Side-chain replacements in a minibinder against a BLUF domain-containing protein

The target was a BLUF domain-containing protein from Rhodobacterales. Its site comprised a helical face, the edge of a beta sheet and neighbouring loops.

Target sequence: MPLLQLIYASRPFGFDAGTLLDILFKARATNAAADVTGCLICRDDLYLQLLEGPAENVQRIYDKITHDDRHVEVTQLVNKPVSERMFGAWAMRDDPVQTWMWTRAEVDCGAVNSASEDDVLQIFRRLAAQPQENS

Starting sequence of the 92-residue binder: SKFMLRFAIDMSKNILRIAKKENLDLVDDMEDFIDDLEDLEDKNADSDSEEFSEEDEEILEDLYKELKYLLKIFFDKLREIDPNPAVVIPLN

Structure prediction before any mutation:
């Protein structure tokens, strides 16, 4: 069964921790029901999310995301078939992605729109390669 | 529900792990909060039902509101050491 890997960026519409928690809870419920896995990188100025799963389900979830009022400037960065998941198991990661990710100034100057697919994939590949923690 | 409780536990442990790594003044609060969540989980461990009693669902709702507050404090404290912090959150 082919899997689809989709990565998008967006900007939070007024960053609010309570709103973020509600978004994450709903996403976890929706993703679990649809056999979709992934990872969200969350900053005040940027959401960067990877989704992987059955293509129909990933596309349906992304369509809902594009209509969500809680973020703006939704930009699809990667949309390709893959043979295996990059984030197949729920796991904690050791390090935040601060030093090898765009700065706020770079995002403000259009780094997201200028990024190649490889630039974006390397961000997530570095996360996926980090040692996993227990619990 | 058990699903919401497990989500809250997983999120809280993620916050705790980062708070420990970054030496944030939030670690003890998060450990105490996780204990409260796990106490509710343990109270319901023998039940086959996905849903909790009305009383326990109200407890969970209050804990979820507390988690929203703790998440706000977490980001506030991260900003004290990194003006644009990035947090990595698994989606399932």
């Amino acid at each position: 069964m082919p899997l689809l890997q989709l990565i998008y960026a967006s900007r939070p519409f007024g960053f609010d921790a309570g709103t973020l928690l509600d978004i994450l809870f709903k996403a976890r419920a929706t993703n679990a029901a649809a056999d979709v896995t992934g990872c969200l990188i969350c900053r005040d100025d940027l959401y960067l999310q990877l989704l992987e799963g059955p293509a129909e389900n990933v596309q349906r979830i992304y369509d809902k995301i594009t209509h969500d009022d809680r973020h703006v400037e939704v930009t699809q960065l990667v949309n390709k078939p893959v043979s295996e998941r990059m984030f197949g198991a729920w796991a904690m990661r050791d390090d935040p992605v601060q030093t090898w990710m765009w700065t706020r100034a770079e995002v403000d100057c259009g780094a997201v729109n200028s990024a190649s697919e490889d630039d974006v994939l390397q961000i997530f590949r570095r996360l996926a390669a980090q040692p996993q923690e227990n619990s | 529900s058990k699903f919401m409780l497990r989500f809250a536990i997983d999120m809280s442990k993620n916050i705790l792990r980062i708070a420990k790594k970054e030496n944030l003044d939030l670690v003890d609060d998060m450990e105490d909060f996780i204990d409260d969540l796990e106490d509710l989980e343990d109270k319901n461990a023998d039940s086959d039902s996905e849903e909790f009693s009305e009383e326990d669902e109200e407890i969970l709702e209050d804990l979820y509101k507390e988690l929203k507050y703790l998440l706000k404090i977490f980001f506030d404290k991260l900003r004290e050491i990194d003006p644009n912090p990035a947090v990595v959150i698994p989606l399932n």

The binder's first and third helices lay against target L21, L24, F25 and R28, while its C-terminal segment paired with the backbone of target G38, L40 and C42. All structures and binding effects described here, however reasonable, were predicted and not measured. Each variant was made from, and compared with, the working design, meaning the best design up to that point.

(1) Replacing A with W at position 86 left computed binding about the same. In the loop before the binder's strand, alanine had rested against target R43. Tryptophan also reached target I41 and M101 and made a backbone hydrogen bond with D95, but contacts along the first helix shifted too, and the added surface brought no net benefit. The starting design was retained.

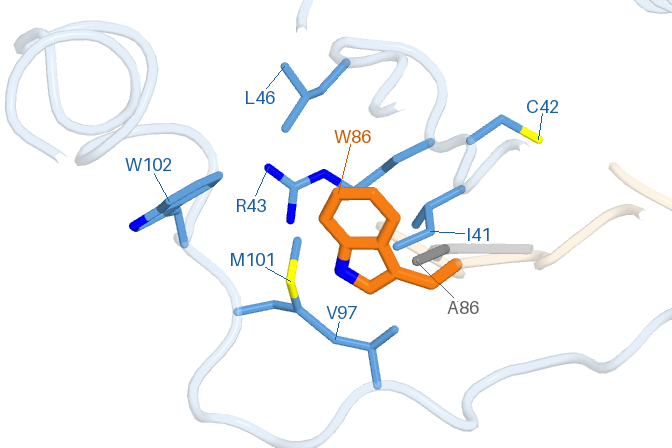
A to W at binder position 86, with the old side chain in gray, the new one in orange and target residues, including I41, R43 and M101, in blue. These views use one predicted model apiece and draw its polar contacts as dashes; a bond that most other predictions lack is treated as absent in the text.

(2) N to D at position 84, with A to G at position 86, was expected neither to help nor to hurt. Binder D84 formed a salt bridge with target R104 but lacked asparagine's hydrogen bond to target D45. Glycine exchanged packing against target R43 for a backbone hydrogen bond with Q98. These trades may have cancelled, and neither replacement was kept.

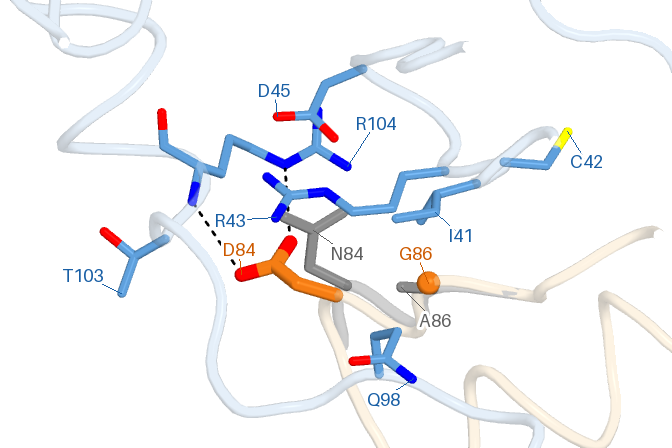
A to G at binder position 86 and N to D at position 84, near target R43, D45, Q98 and R104.

(3) With M to Y at position 11 and R to K at position 79, computed binding went down, and the pair was dropped. Tyrosine in the first helix still met target L21 and L24, and lysine in the third preserved the salt bridge to target D44. Binder K68 and L71 lost packing against target L21 and A17, respectively, so the rigid ring may have displaced the neighbouring helix, although its effect was not isolated.

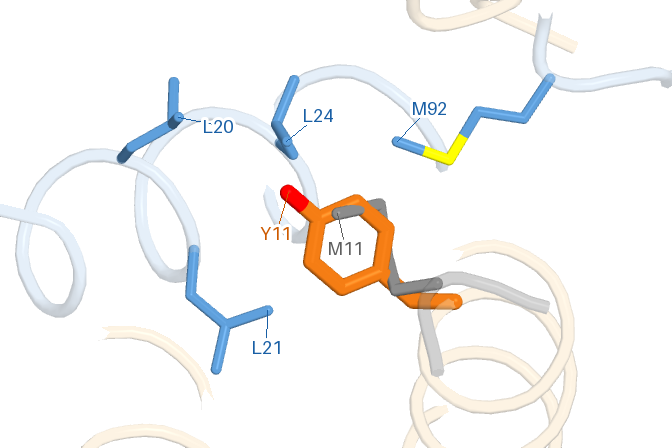
M to Y at binder position 11, with target L20, L21, L24 and M92.

(4) K to Y at position 13, together with Y to R at position 64, was expected to hurt. Position 13 had little contact with the target in either form. On the third helix, Y64 had lain against target L21 and hydrogen-bonded to its backbone and to target D22, whereas arginine touched only target F25. Losing tyrosine's combination of ring and hydroxyl was a plausible cause. The variant was set aside.

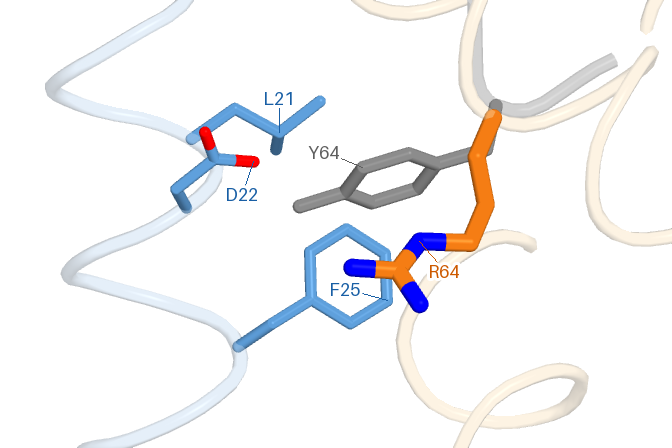
Y to R at binder position 64, beside target L21, D22 and F25.

(5) On its own, N to D at position 84 made no appreciable difference to computed binding and was not adopted. This loop residue gave up hydrogen bonds to target D45 and R104, and packing against R104, for a salt bridge with that arginine. The charge pair was apparently worth about as much as the contacts it replaced.

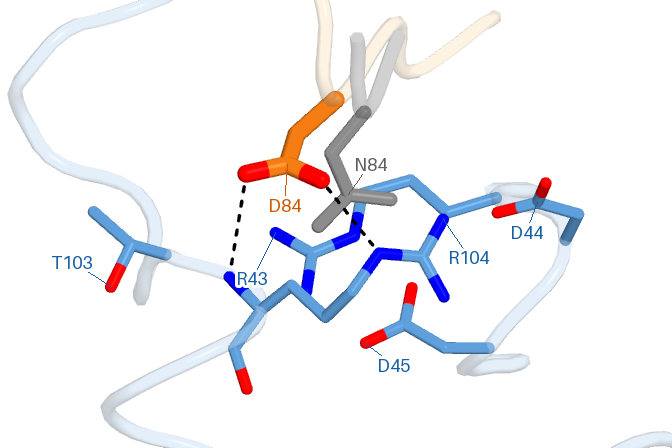
N to D at binder position 84, with target D44, D45 and R104.

(6) After P to D at position 85 and V to L at position 87, computed binding stayed level. Proline had only grazed the target, while aspartate lay against target V97. Position 87 kept its backbone hydrogen bond with target C42, a form of strand pairing that either side chain could support. The working design was unchanged.

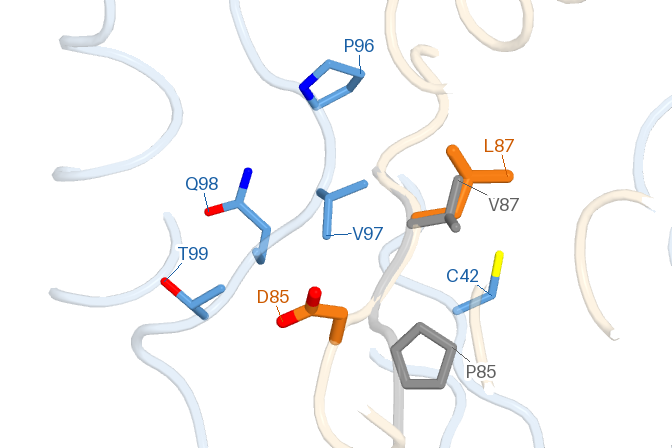
V to L at binder position 87 and P to D at position 85, near target C42, P96 and V97.

(7) K to R at position 13 and D to N at position 82 were together expected to have little effect. Arginine found no stable partner on the target, and the loop asparagine lost the hydrogen bond that aspartate had made to target Q98. Either that bond mattered little or a new salt bridge between binder K21 and target D94 offset it. Neither replacement was retained.

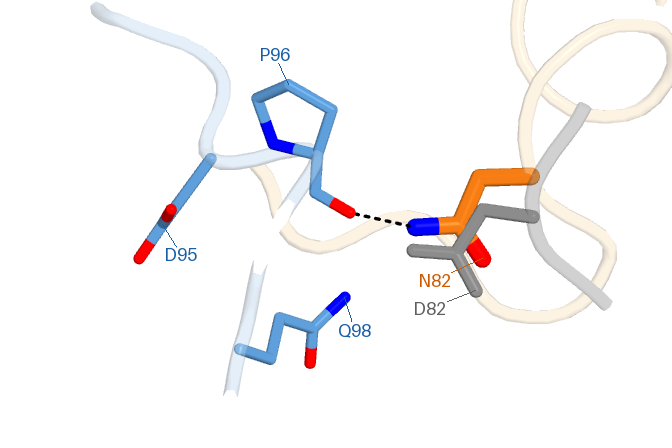
D to N at binder position 82, with target D95, P96 and Q98.

(8) F to L at position 7, combined with I to V at position 89, sent computed binding sharply down and was rejected. Binder F7 had spanned target L21, L24, F25 and R28, but leucine no longer reached L21. Valine kept the contact with target L24 and the backbone bond to L40, while binder Y64 lost its hydrogen bonds. Both replacements removed hydrophobic bulk around target L24, which probably loosened the interface, but their shares could not be separated.

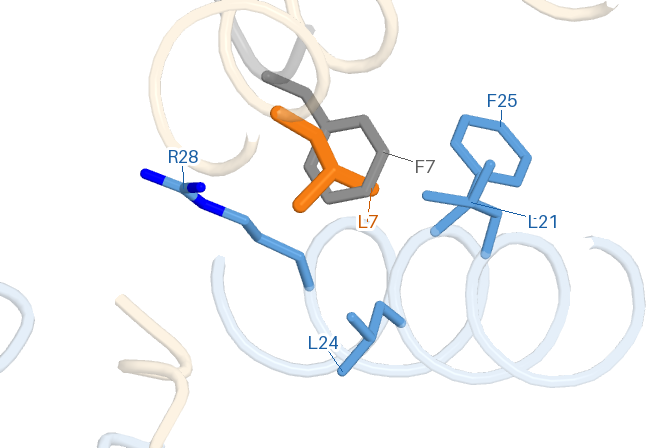
F to L at binder position 7, with target L21, L24, F25 and R28.

(9) The single replacement of F with I at position 75 was expected to hurt greatly. From the third helix, phenylalanine had reached target F15 and L20, whereas the shorter, branched isoleucine met only target A17. Hydrophobic character alone therefore seemed insufficient, and this patch probably required the reach and flat face of the ring. F75 stayed.

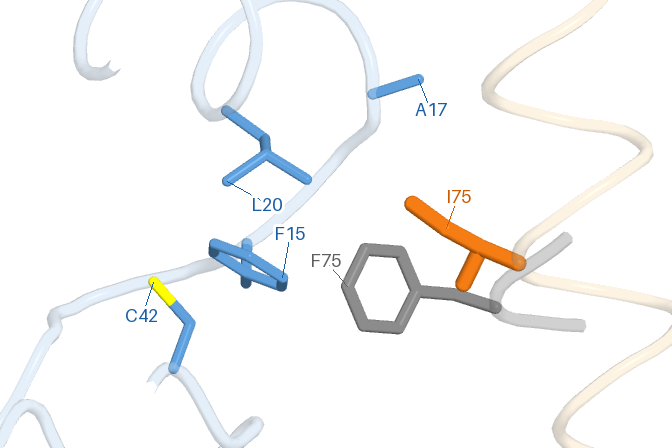
F to I at binder position 75, near target F15, A17, L20 and C42.

(10) With N to D at position 14, computed binding went up. Both residues sat against target M92, so the direct contact did not explain the gain. Nearby, binder R17 acquired a hydrogen bond to the M92 backbone and binder I18 met target M92 and R93, while binder D10 lost its salt bridge to target R28. The first helix may have settled more favorably against the target loop. This variant became the working design.

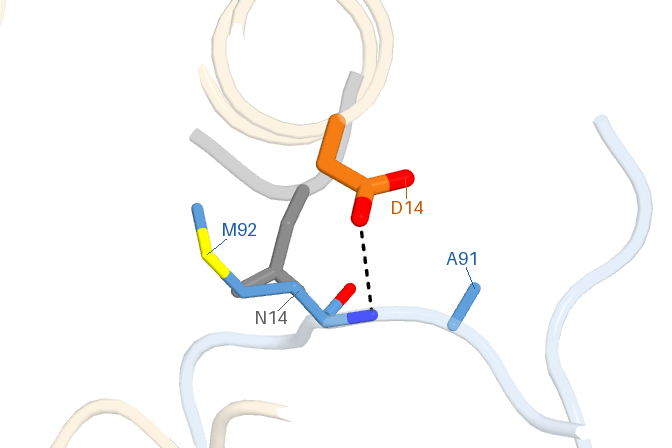
N to D at binder position 14, beside target A91 and M92.

(11) When K to S at position 68 was paired with P to T at position 85, computed binding went far down. Binder K68 had lain across target G18 and L21 and formed a salt bridge with target D22, but serine scarcely reached this surface. Threonine gained a contact with target V97. Because proline had been replaced without net cost in variant 6, losing the lysine was the likelier cause. Both replacements were discarded.

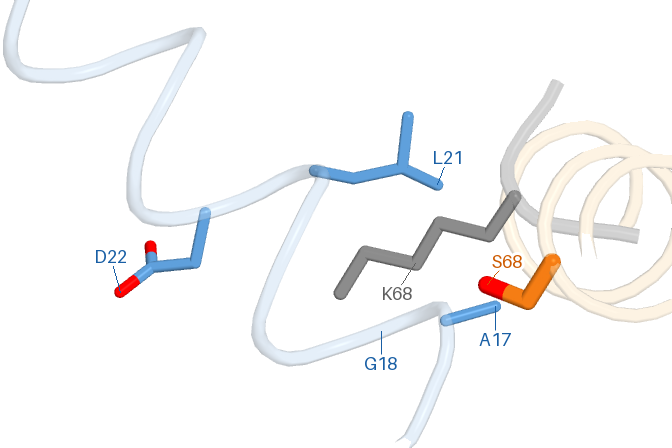
K to S at binder position 68, with target A17, G18, L21 and D22.

(12) E to R at position 22, with A to W at position 86, left computed binding essentially unchanged. On the first helix, arginine turned a like-charge approach to target D94 into a salt bridge. Tryptophan extended the packing from target R43 to I41, C42, L46, Q98 and M101. These contacts looked favorable and did not account for the flat result, and the pair was not carried forward.

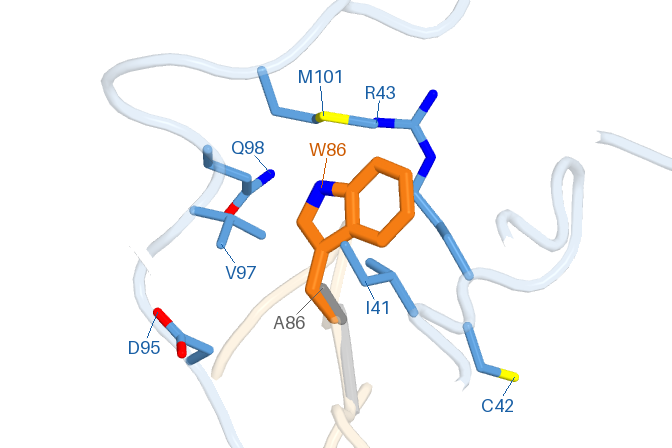
A to W at binder position 86, with target I41, C42, R43, Q98 and M101.

(13) D to M at position 14 and E to R at position 22 were together expected to help, and both entered the working design. Methionine kept the contact with target M92, offering it a nonpolar partner. Where glutamate had sat near target D94, arginine formed a salt bridge with target D95 and lay against V97. Removing negative charge beside an acidic loop plausibly contributed, although aspartate had outperformed asparagine in variant 10 and R22 had brought no evident gain in variant 12. Neither replacement could be credited alone.

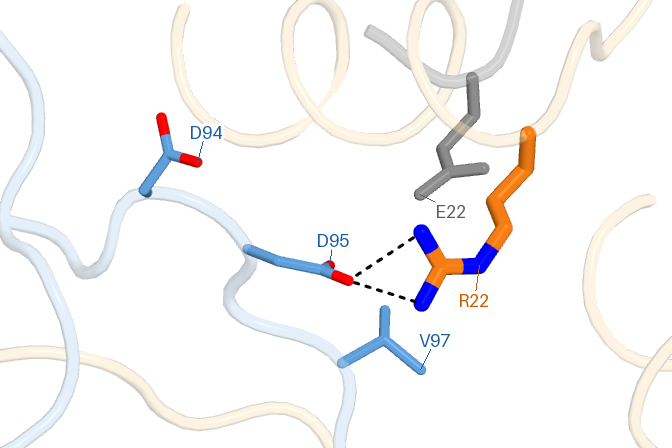
E to R at binder position 22, near target D94, D95 and V97.

(14) P to A at position 85, alongside A to W at position 86, moved computed binding up. Position 85 remained at the margin of the interface. Beyond alanine's contact with target R43, tryptophan covered target I41, C42, L46, M101 and W102 and hydrogen-bonded to the W102 backbone. Since W86 had given no gain in variants 1 and 12, removing the proline may have freed the loop to seat the ring, though A85 itself or the earlier replacements could also have mattered. Both were carried forward.

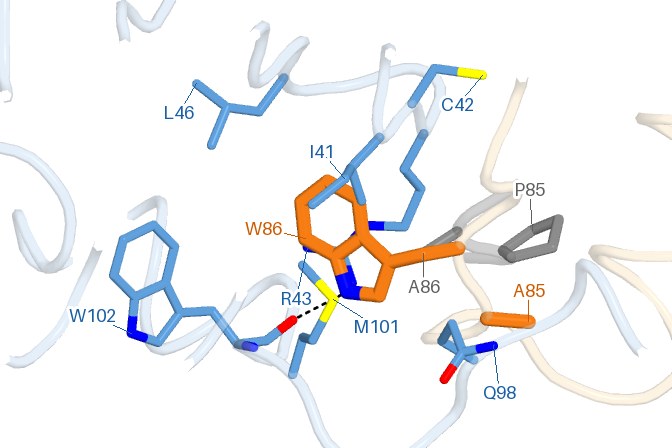
A to W at binder position 86 and P to A at position 85, with target I41, R43, L46, M101 and W102.

(15) Following F to Y at position 7 and L to F at position 78, computed binding went down. Tyrosine reached target W90 but lost target L21, while position 78 touched target V97 as before. Binder R17 and K21 also lost their salt bridges to target D94. The added hydroxyl may have shifted the ring within a largely nonpolar patch, but it was not tested separately. The working design stood.

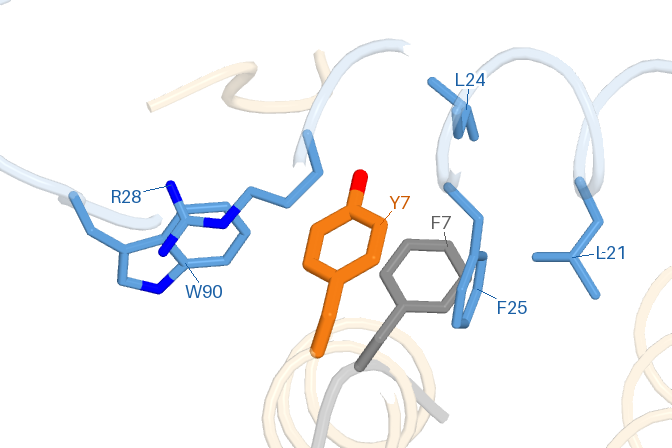
F to Y at binder position 7, with target L21, L24, F25, R28 and W90.

(16) K to N at position 68, with V to Q at position 88, was expected to hurt severely and was not kept. Asparagine hydrogen-bonded to the backbone of target G18 but could not replace the salt bridge to target D22. In the binder's strand, glutamine put a polar group among target C39, W90 and L127 and lost valine's contact with I41. Binder L91 also lost its backbone pairing with target G38. Either replacement could have been responsible, and the loss of K68 echoed variant 11.

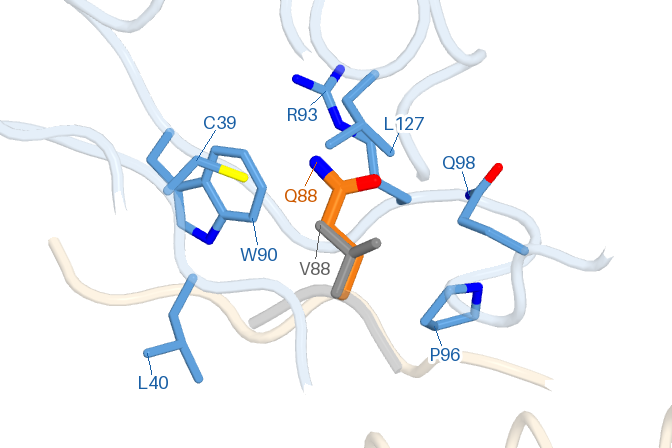
V to Q at binder position 88, near target C39, W90, R93, P96 and L127.

(17) F to Y at position 3 and L to N at position 78 together brought computed binding down. Tyrosine stayed against target F25 and A29 and added hydrogen bonds to the R28 and A29 backbone, but no longer packed against R28. Asparagine largely withdrew from target V97. The new bonds may not have repaid the lost nonpolar contact, and neither replacement was adopted.

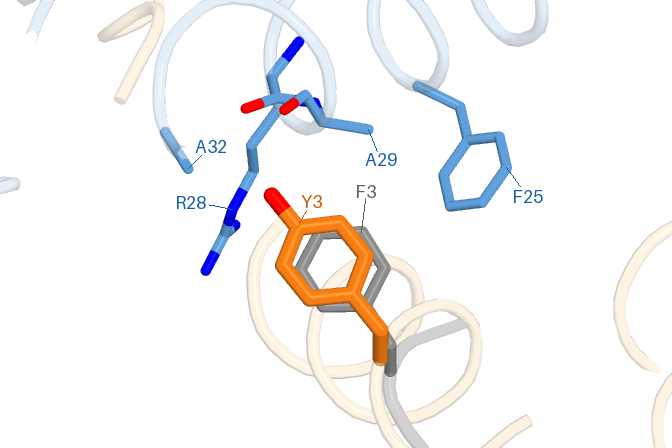
F to Y at binder position 3, with target F25, R28, A29 and A32.

The best design overall was variant 14, whose computed binding was far above that of the start. It carried N to M at position 14, E to R at position 22, P to A at position 85 and A to W at position 86.

Final sequence: SKFMLRFAIDMSKMILRIAKKRNLDLVDDMEDFIDDLEDLEDKNADSDSEEFSEEDEEILEDLYKELKYLLKIFFDKLREIDPNAWVVIPLN

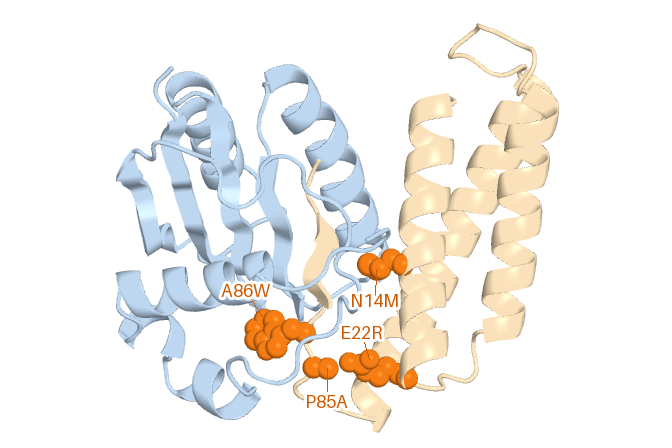
The whole final complex, with the target in pale blue, the binder in pale orange and side chains that differ from the start as orange spheres.

Against the target's helical face, the predictions favored large nonpolar side chains. Binder F3, F7, M11, L71 and I89 together covered target L21, L24 and F25, and binder F75 reached target F15 and L20, with the evidence for an aromatic ring clearest at position 75. Beside this patch, they favored binder Y64 and K68 as partners for target D22. Along the target loop from M92 to V97, the preferred combination was methionine at binder position 14 and a positive charge at position 22. At the sheet edge, the favored designs kept backbone pairing through binder V87, I89 and L91 and a nonpolar residue at position 88, while W86 accompanied a gain only alongside A85, M14 and R22.

The predictions disfavored variants with smaller side chains at binder positions 7, 68, 75 or 89, tyrosine at 3, 7 or 11, arginine at 64, or polar amides at 78 or 88, although all of these except position 75 were tested only in pairs. An added salt bridge or hydrogen bond did not reliably raise computed binding.